# Mutating an antibody Fv against a DUF4160 domain-containing protein

Target, a DUF4160 domain-containing protein: MLERRYTLASGLPPFQQIVRGSLVTRYRRCGKPTCHCVNTEGHGPAHYLVVTLKPGKTEQIFLSEEMLPVVRRYLENYSRWWGALEKVSEVNRRLLRMRVAGLAEEAPASKSGRPT

Starting Fv, with heavy (HC) and light (LC) chains each numbered sequentially: VH: DVQLQESGPSLVKPSQTLSLTCSVTGDDLGYGSASWIRKFPGNRLEYMGYVNGPGEPYYNPSLKSRISITRDTSKNQYYLDLNSVTTEDTATYYCANESLYYWGQGTLVTVSA VL: DIVLTQSPATLSVTPGNSVSLSCRASQSVSKYLHWYQQKSHESPRLLIKYATELASGIPSRFSGSGSGTDFTLSINSVETEDFGMYFCQQFINNVYTFGGGTKLEIK

Modelled complex:
Amino acid sequence: MLERRYTLASGLPPFQQIVRGSLVTRYRRCGKPTCHCVNTEGHGPAHYLVVTLKPGKTEQIFLSEEMLPVVRRYLENYSRWWGALEKVSEVNRRLLRMRVAGLAEEAPASKSGRPT
Amino acid sequence: DVQLQESGPSLVKPSQTLSLTCSVTGDDLGYGSASWIRKFPGNRLEYMGYVNGPGEPYYNPSLKSRISITRDTSKNQYYLDLNSVTTEDTATYYCANESLYYWGQGTLVTVSA
Amino acid sequence: DIVLTQSPATLSVTPGNSVSLSCRASQSVSKYLHWYQQKSHESPRLLIKYATELASGIPSRFSGSGSGTDFTLSINSVETEDFGMYFCQQFINNVYTFGGGTKLEIK
């Protein structure tokens, strides 16, 4: 169990290369009444990282086309971090259950002295 | 060597819920995102959506009222539920990673009375 | 939705000859277009990523070109193993769409 946690941690991408959110691309007209694009197809594609901070609050970050592949990688890396944290938590929950069961069921807790 | 494999029923009756599982192997890291795609008779492909590591989904707007994509990170499994199916939902269903670089084998689901 | 129109729908070719397959987008997708091959009874296989980049393990007789709305997949000296369906797919936004496909068949 301890080796599993170390394996998960050692495989993580750099923390500098993680971000939460969704990539969004819009072909939208300007909402300003005075803008030239009011009666046209709208502006060319605009790319954003959109992050929900809490219900009813979002953050949008404009992205250049060069940044799209980079941000896609950062989003994937965030999912890897999340998955690793969830698996480590599961291992620790199993260890916690064994400790509780040892205290409740058996006096010597059969091998409770095993290093952790 | 990431491997994806779809599983679930091959026959579903109209009005029922189609439920599929994608199992991912070949990576020790607990993650992450997965996509679902389907191929209709006549070779038309439709992207259905994805779910990311935290469990945040994105759905194709054409399916949004009927689709649910979820995951169990500890099992490396991803789930597709499509409600209220009709014969028009007959297709081969694929799971893939978010970038669509790695695809499962696909599973044919027939919707028939 | 961004519509991808592939042409021709079917292309018959004698092995050894070269072909070009067209994919046209209803709106600019910049370079965010992939090409896939799907042979009978197989899953789609990535051929070209980002319009021009050869995917890992794909023979150099495959190449991609284009940007914006007009894209081309080229196959130099078609081999018998190349027959099957070819799809383009855009990924400029979260609503990924696929072209209708081109069937490459032996003449």

All structures and binding outcomes here are computed, not measured.

## HC D27->S, HC G30->S, LC Y50->K

Can these mutations be expected to benefit binding?

Prediction: No, they are detrimental. Originally, HC D27 forms a salt bridge with target R80, and LC Y50 rests against target P69. Losing that charge and ring may hurt, but the mutant cannot be placed reliably.

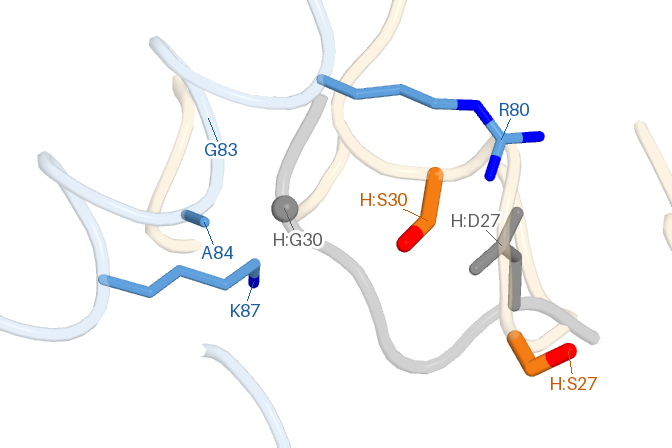
HC G30->S and D27->S overlaid on the earlier pose near target R80 and K87, with old side chains gray, new ones orange and target residues blue. In every panel, a dashed line is a polar contact in that particular model; only those that persist from model to model count as bonds in the text.

## HC G30->M, LC S30->T, LC N93->S

In predicted binding, is this mutant an improvement or a regression?

Prediction: A regression. HC G30 lay beside target R80 and K87, where methionine may be too bulky. Without a dependable pose, the cause stays open.

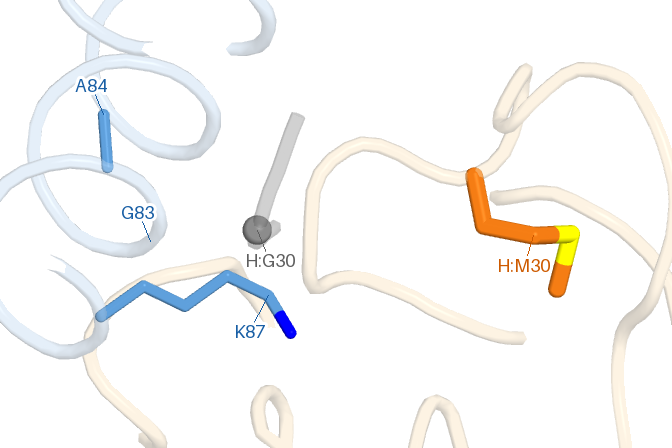
HC G30->M overlaid on the earlier pose near target A84 and K87.

## HC L29->Q, HC G32->L, LC N94->Y

True or false: these mutations strengthen modelled binding.

Prediction: False; it weakens. HC L29 nestled against target L8, G11 and R80, a partly nonpolar patch. The mutant's placement is uncertain, so no single mutation can be blamed.

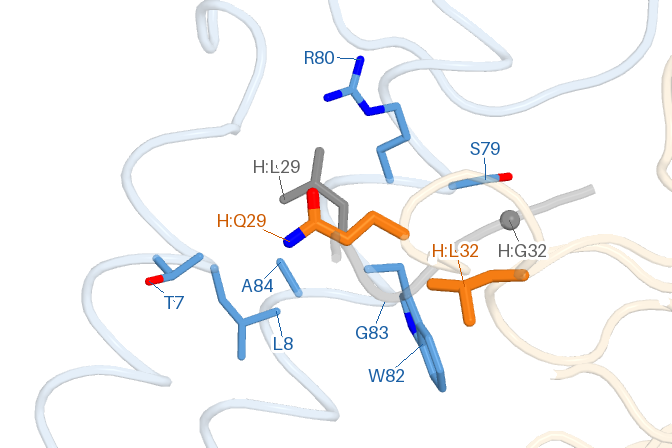
HC L29->Q and G32->L near target L8, S79 and R80.

## HC G30->T, LC S30->T, LC N94->R

Do these mutations help predicted engagement of the target?

Prediction: No, they are inconsequential. LC T30 trades serine's hydrogen bond to target E65 for packing against P45 and E65. LC R94 hydrogen-bonds to target S22, while LC I2 leaves target Y27. Gains and losses may cancel, and the starting design stays.

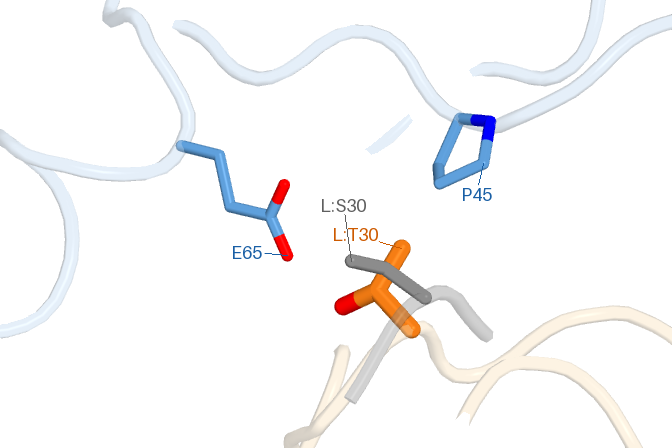
LC S30->T beside target P45 and E65.

## HC Y31->R, HC P54->L

Does computed binding improve or regress?

Prediction: It regresses sharply. HC Y31 lay against target R80, which could repel an arginine, and HC P54 fitted against target Y78 and W82. No trustworthy pose shows which change matters.

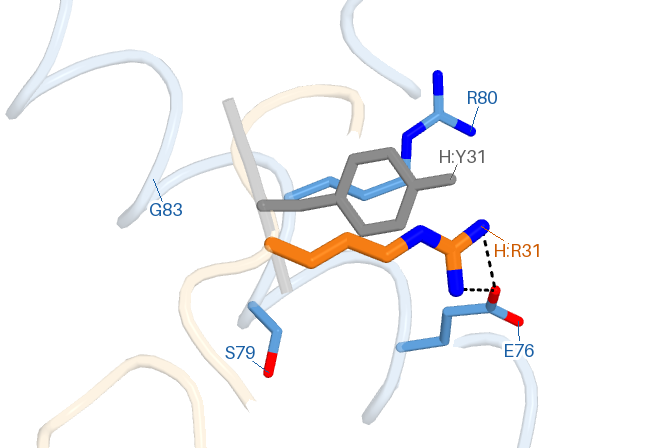
HC Y31->R near target E76 and R80.

## HC Y58->H, HC E98->Y, HC S99->D

True or false: this mutant is expected to bind more strongly.

Prediction: True, binding improves. None of the replaced residues made steady target contact. Now HC Y98 lies against target R72 and E76, HC D99 forms a salt bridge with R72, and HC H58 grazes target S22. HC S33 also gains hydrogen bonds to target E76 and S79.

An acid suits the arginine, and a ring can cover the carbon stems of both charged residues, which plausibly explains the gain. All three mutations carry forward in the best design so far.

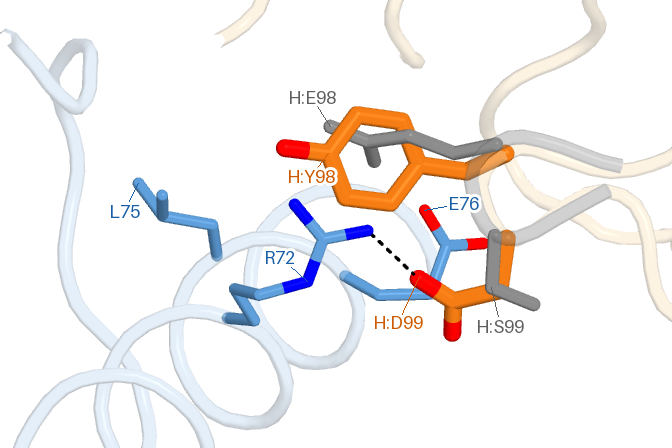
HC E98->Y and S99->D near target R72 and E76.

## HC G30->T, HC G32->L, LC S30->G

Can these mutations be regarded as beneficial for modelled binding?

Prediction: No, they are detrimental. HC position 30 exchanges a backbone hydrogen bond to target R80 for a hydrogen bond to K87. LC G30 lacks the hydroxyl that bonded target E65. These losses may outweigh a new salt bridge between HC E56 and target R20.

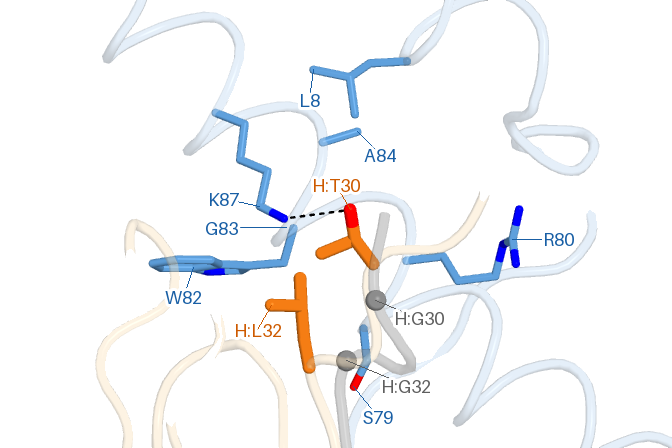
HC G32->L and G30->T near target R80 and K87.

## HC N52->I, LC N94->D

Is this a predicted improvement or regression against the best design so far?

Prediction: A regression. HC I52 adds packing against target L75, E76 and S79, but hydrogen bonds vanish between HC S33 and S79, and between LC position 94 and the target L23 backbone. The added nonpolar contact apparently fails to compensate.

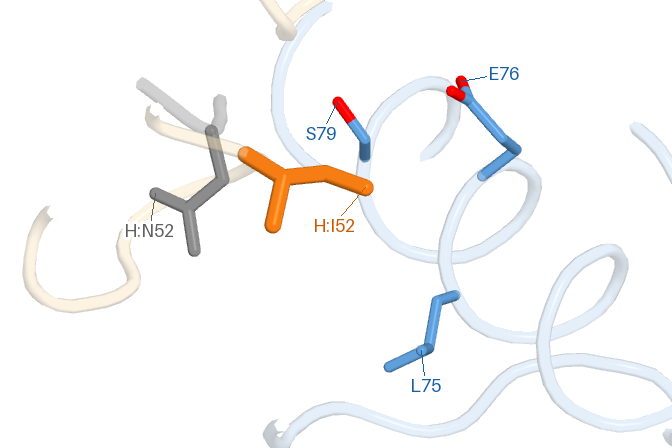
HC N52->I beside target L75, E76 and S79.

## HC D99->Q, LC S28->L

True or false: this pair tightens computed binding.

Prediction: False; it gets weaker. Neutral HC Q99 loses the salt bridge to target R72, and HC S33 loses both hydrogen bonds. LC L28 keeps its backbone bond to target Y27, making the HC mutation the likelier cause.

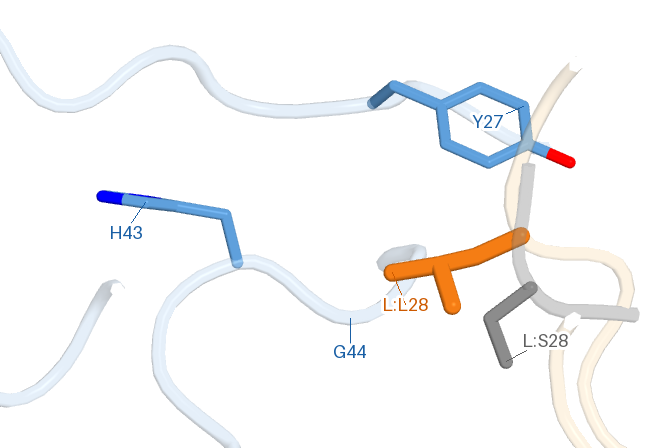
LC S28->L near target Y27 and H43.

## HC N52->Y, HC P54->D

Are these mutations expected to aid engagement?

Prediction: No, they are highly detrimental. Aspartate puts a charge where proline met the rings of target Y78 and W82, and tyrosine may crowd target S79. Both are conjectures, since the pose is unresolved.

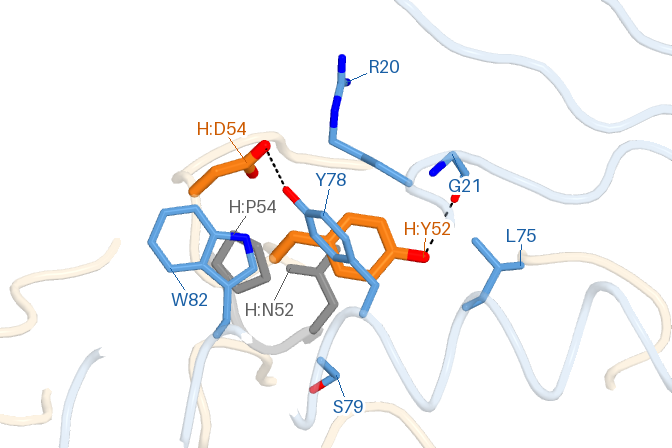
HC P54->D and N52->Y near target Y78, S79 and W82.

## HC G53->P, LC Y32->F

For modelled binding, is this a step forward or back?

Prediction: A step back. HC P53 gains packing but loses glycine's backbone hydrogen bond to target S79, and HC S33 loses its bond to target E76. LC F32 lacks the hydroxyl that bonded the target E65 backbone. Proline's constrained backbone may be the larger problem.

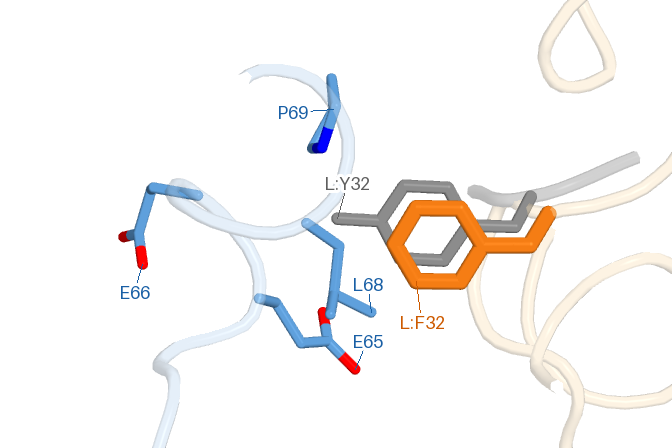
LC Y32->F near target E65, L68 and P69.

## HC D27->G, HC D99->E

True or false: these mutations raise predicted affinity.

Prediction: False; it falls steeply. HC D27 and D99 formed salt bridges with target R80 and R72, respectively. Glycine removes one charge and the longer glutamate may misplace the other, though no reliable structure confirms this.

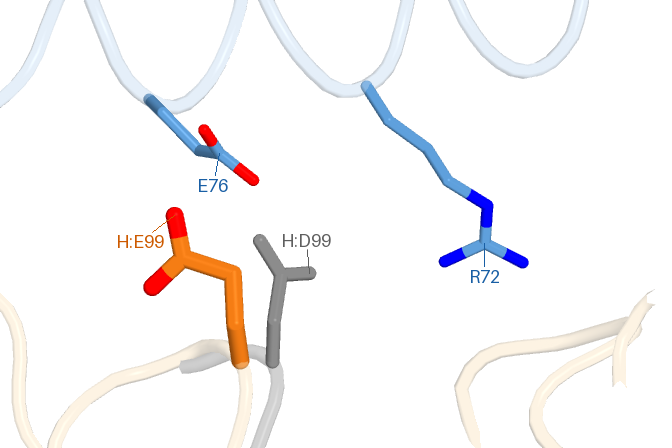
HC D99->E near target R72 and E76.

## HC S33->G, HC Y98->L

Can this pair be considered helpful to computed binding?

Prediction: No, it is very harmful. It removes the hydroxyl that bonded target E76 and S79 and the ring that covered target R72 and E76. Either loss could matter, and the new contacts are unknown.

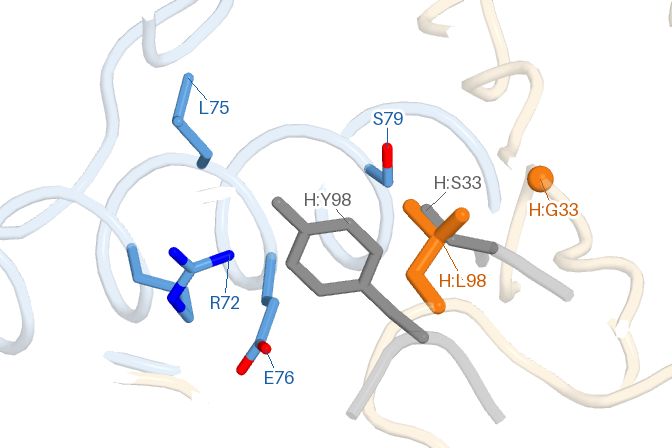
HC S33->G and Y98->L near target R72, E76 and S79.

## HC P54->G, LC S30->N, LC I92->M

Is this mutant an improvement or a regression in expected binding?

Prediction: A large regression. HC P54 met target Y78 and W82, LC S30 bonded target E65, and LC I92 sat against target T25, P45 and H47. Disturbing three sites together may explain why no convincing pose emerges.

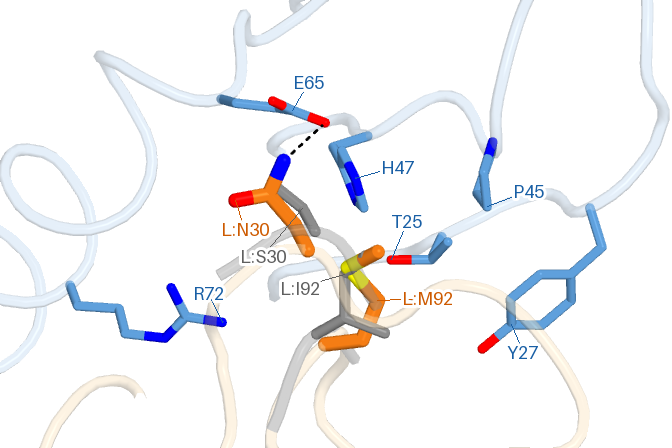
LC I92->M and S30->N near target T25, H47 and E65.

## HC L29->E, HC D99->Y, LC N94->Y

True or false: modelled binding strengthens with these mutations.

Prediction: False; it is essentially unchanged. HC E29 trades leucine's packing for a salt bridge with target R80. HC Y99 does the reverse, giving up the bridge to target R72 to lean on E76, while LC Y94 loses the bond to target L23. The exchanges seem to balance, and none is kept.

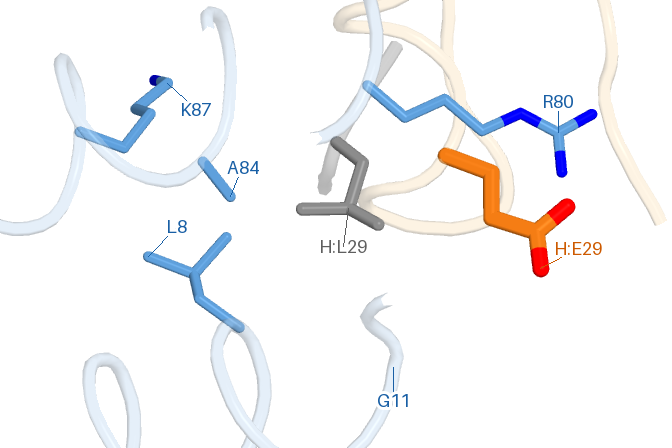
HC L29->E near target L8, R80 and A84.

## HC G32->Y, HC S33->N, LC S30->L

Do these mutations benefit predicted binding?

Prediction: No, they are strongly detrimental. Three small residues grow: the HC pair beside target E76 and S79, and LC S30, which bonded target E65. Crowding and lost hydroxyls are plausible causes, but the bound arrangement is unclear.

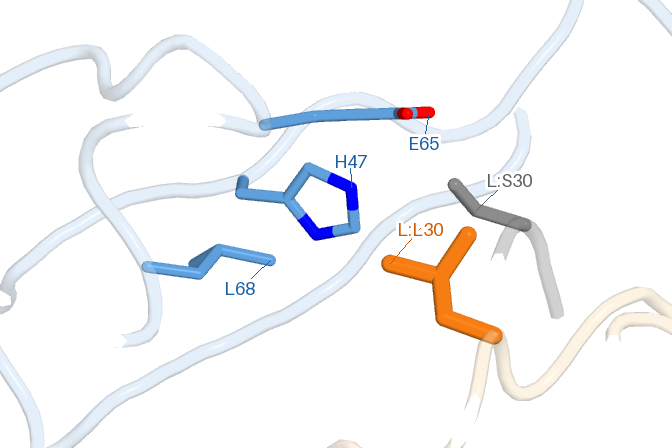
LC S30->L near target H47, E65 and L68.

## HC Y31->F, LC Y32->L

Compared with the best design so far, does computed binding improve or regress?

Prediction: It improves greatly. HC F31, like the tyrosine, only brushes target E76 and R80. LC L32 keeps contact with target L68 but gives up P69 and the E65 backbone bond. Nearby, LC S30 gains a hydrogen bond to target H47 and packing against E65, and LC S28 reaches target P45, while LC I92 loses some contacts.

The smaller leucine may let its loop settle closer, although the contacts do not fully explain so large a gain. Both mutations carry forward.

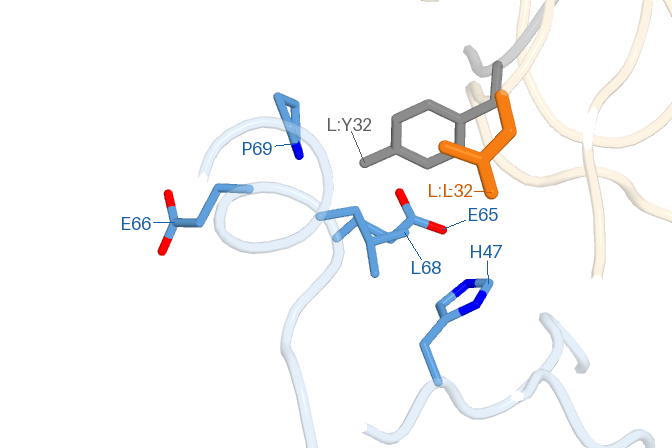
LC Y32->L near target H47, E65 and L68.

## HC L29->Y, HC G53->K, HC D99->E

True or false: these mutations increase expected affinity.

Prediction: False; it drops sharply. HC L29 was tucked against target L8, G11, L12, R80 and A84, HC G53 bonded target S79, and HC D99 paired with target R72. Larger side chains may fit these sites poorly, but the model cannot settle on a pose.

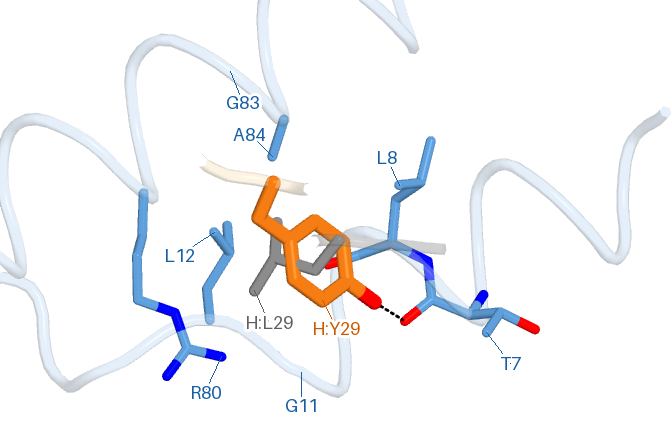
HC L29->Y near target L8, L12 and A84.

## HC Y31->F, Y58->H, E98->Y and S99->D with LC Y32->L

The best design overall, predicted to bind far better than the start, is: VH: DVQLQESGPSLVKPSQTLSLTCSVTGDDLGFGSASWIRKFPGNRLEYMGYVNGPGEPHYNPSLKSRISITRDTSKNQYYLDLNSVTTEDTATYYCANYDLYYWGQGTLVTVSA VL: DIVLTQSPATLSVTPGNSVSLSCRASQSVSKLLHWYQQKSHESPRLLIKYATELASGIPSRFSGSGSGTDFTLSINSVETEDFGMYFCQQFINNVYTFGGGTKLEIK

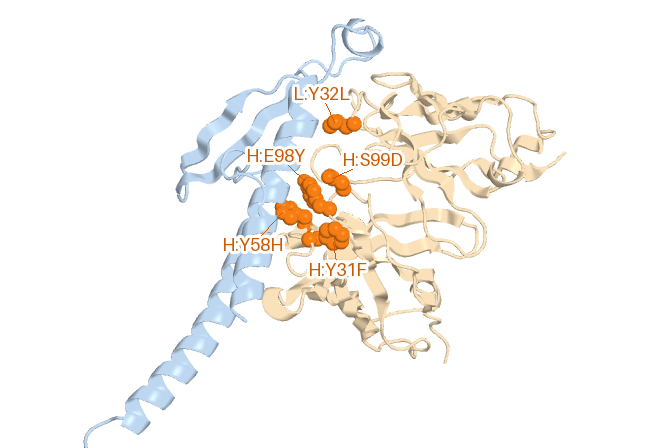
The final complex, with the target pale blue, the binder pale orange and the mutated side chains as orange spheres.

## What this target wants from a binder

Around target R72, E76 and S79, the predictions favor an aromatic ring at HC 98, aspartate at HC 99 and a small hydroxyl at HC 33. Near target E65 and L68, they favor a small polar residue at LC 30 and leucine at LC 32, whose benefit is inseparable from that of phenylalanine at HC 31.

The confidently modelled final interface also uses nonpolar side chains: HC L29 against target L8 and L12, HC P54 against target W82, and LC I92 against target T25. HC L29 and D99 are not indispensable, since a mutant with glutamate and tyrosine there performs on par.

The predictions disfavor replacing HC P54 or S33, enlarging HC G32 or G53, and removing the acid at HC 27. Every mutant combines mutations, so these preferences are inferred from groups of changes.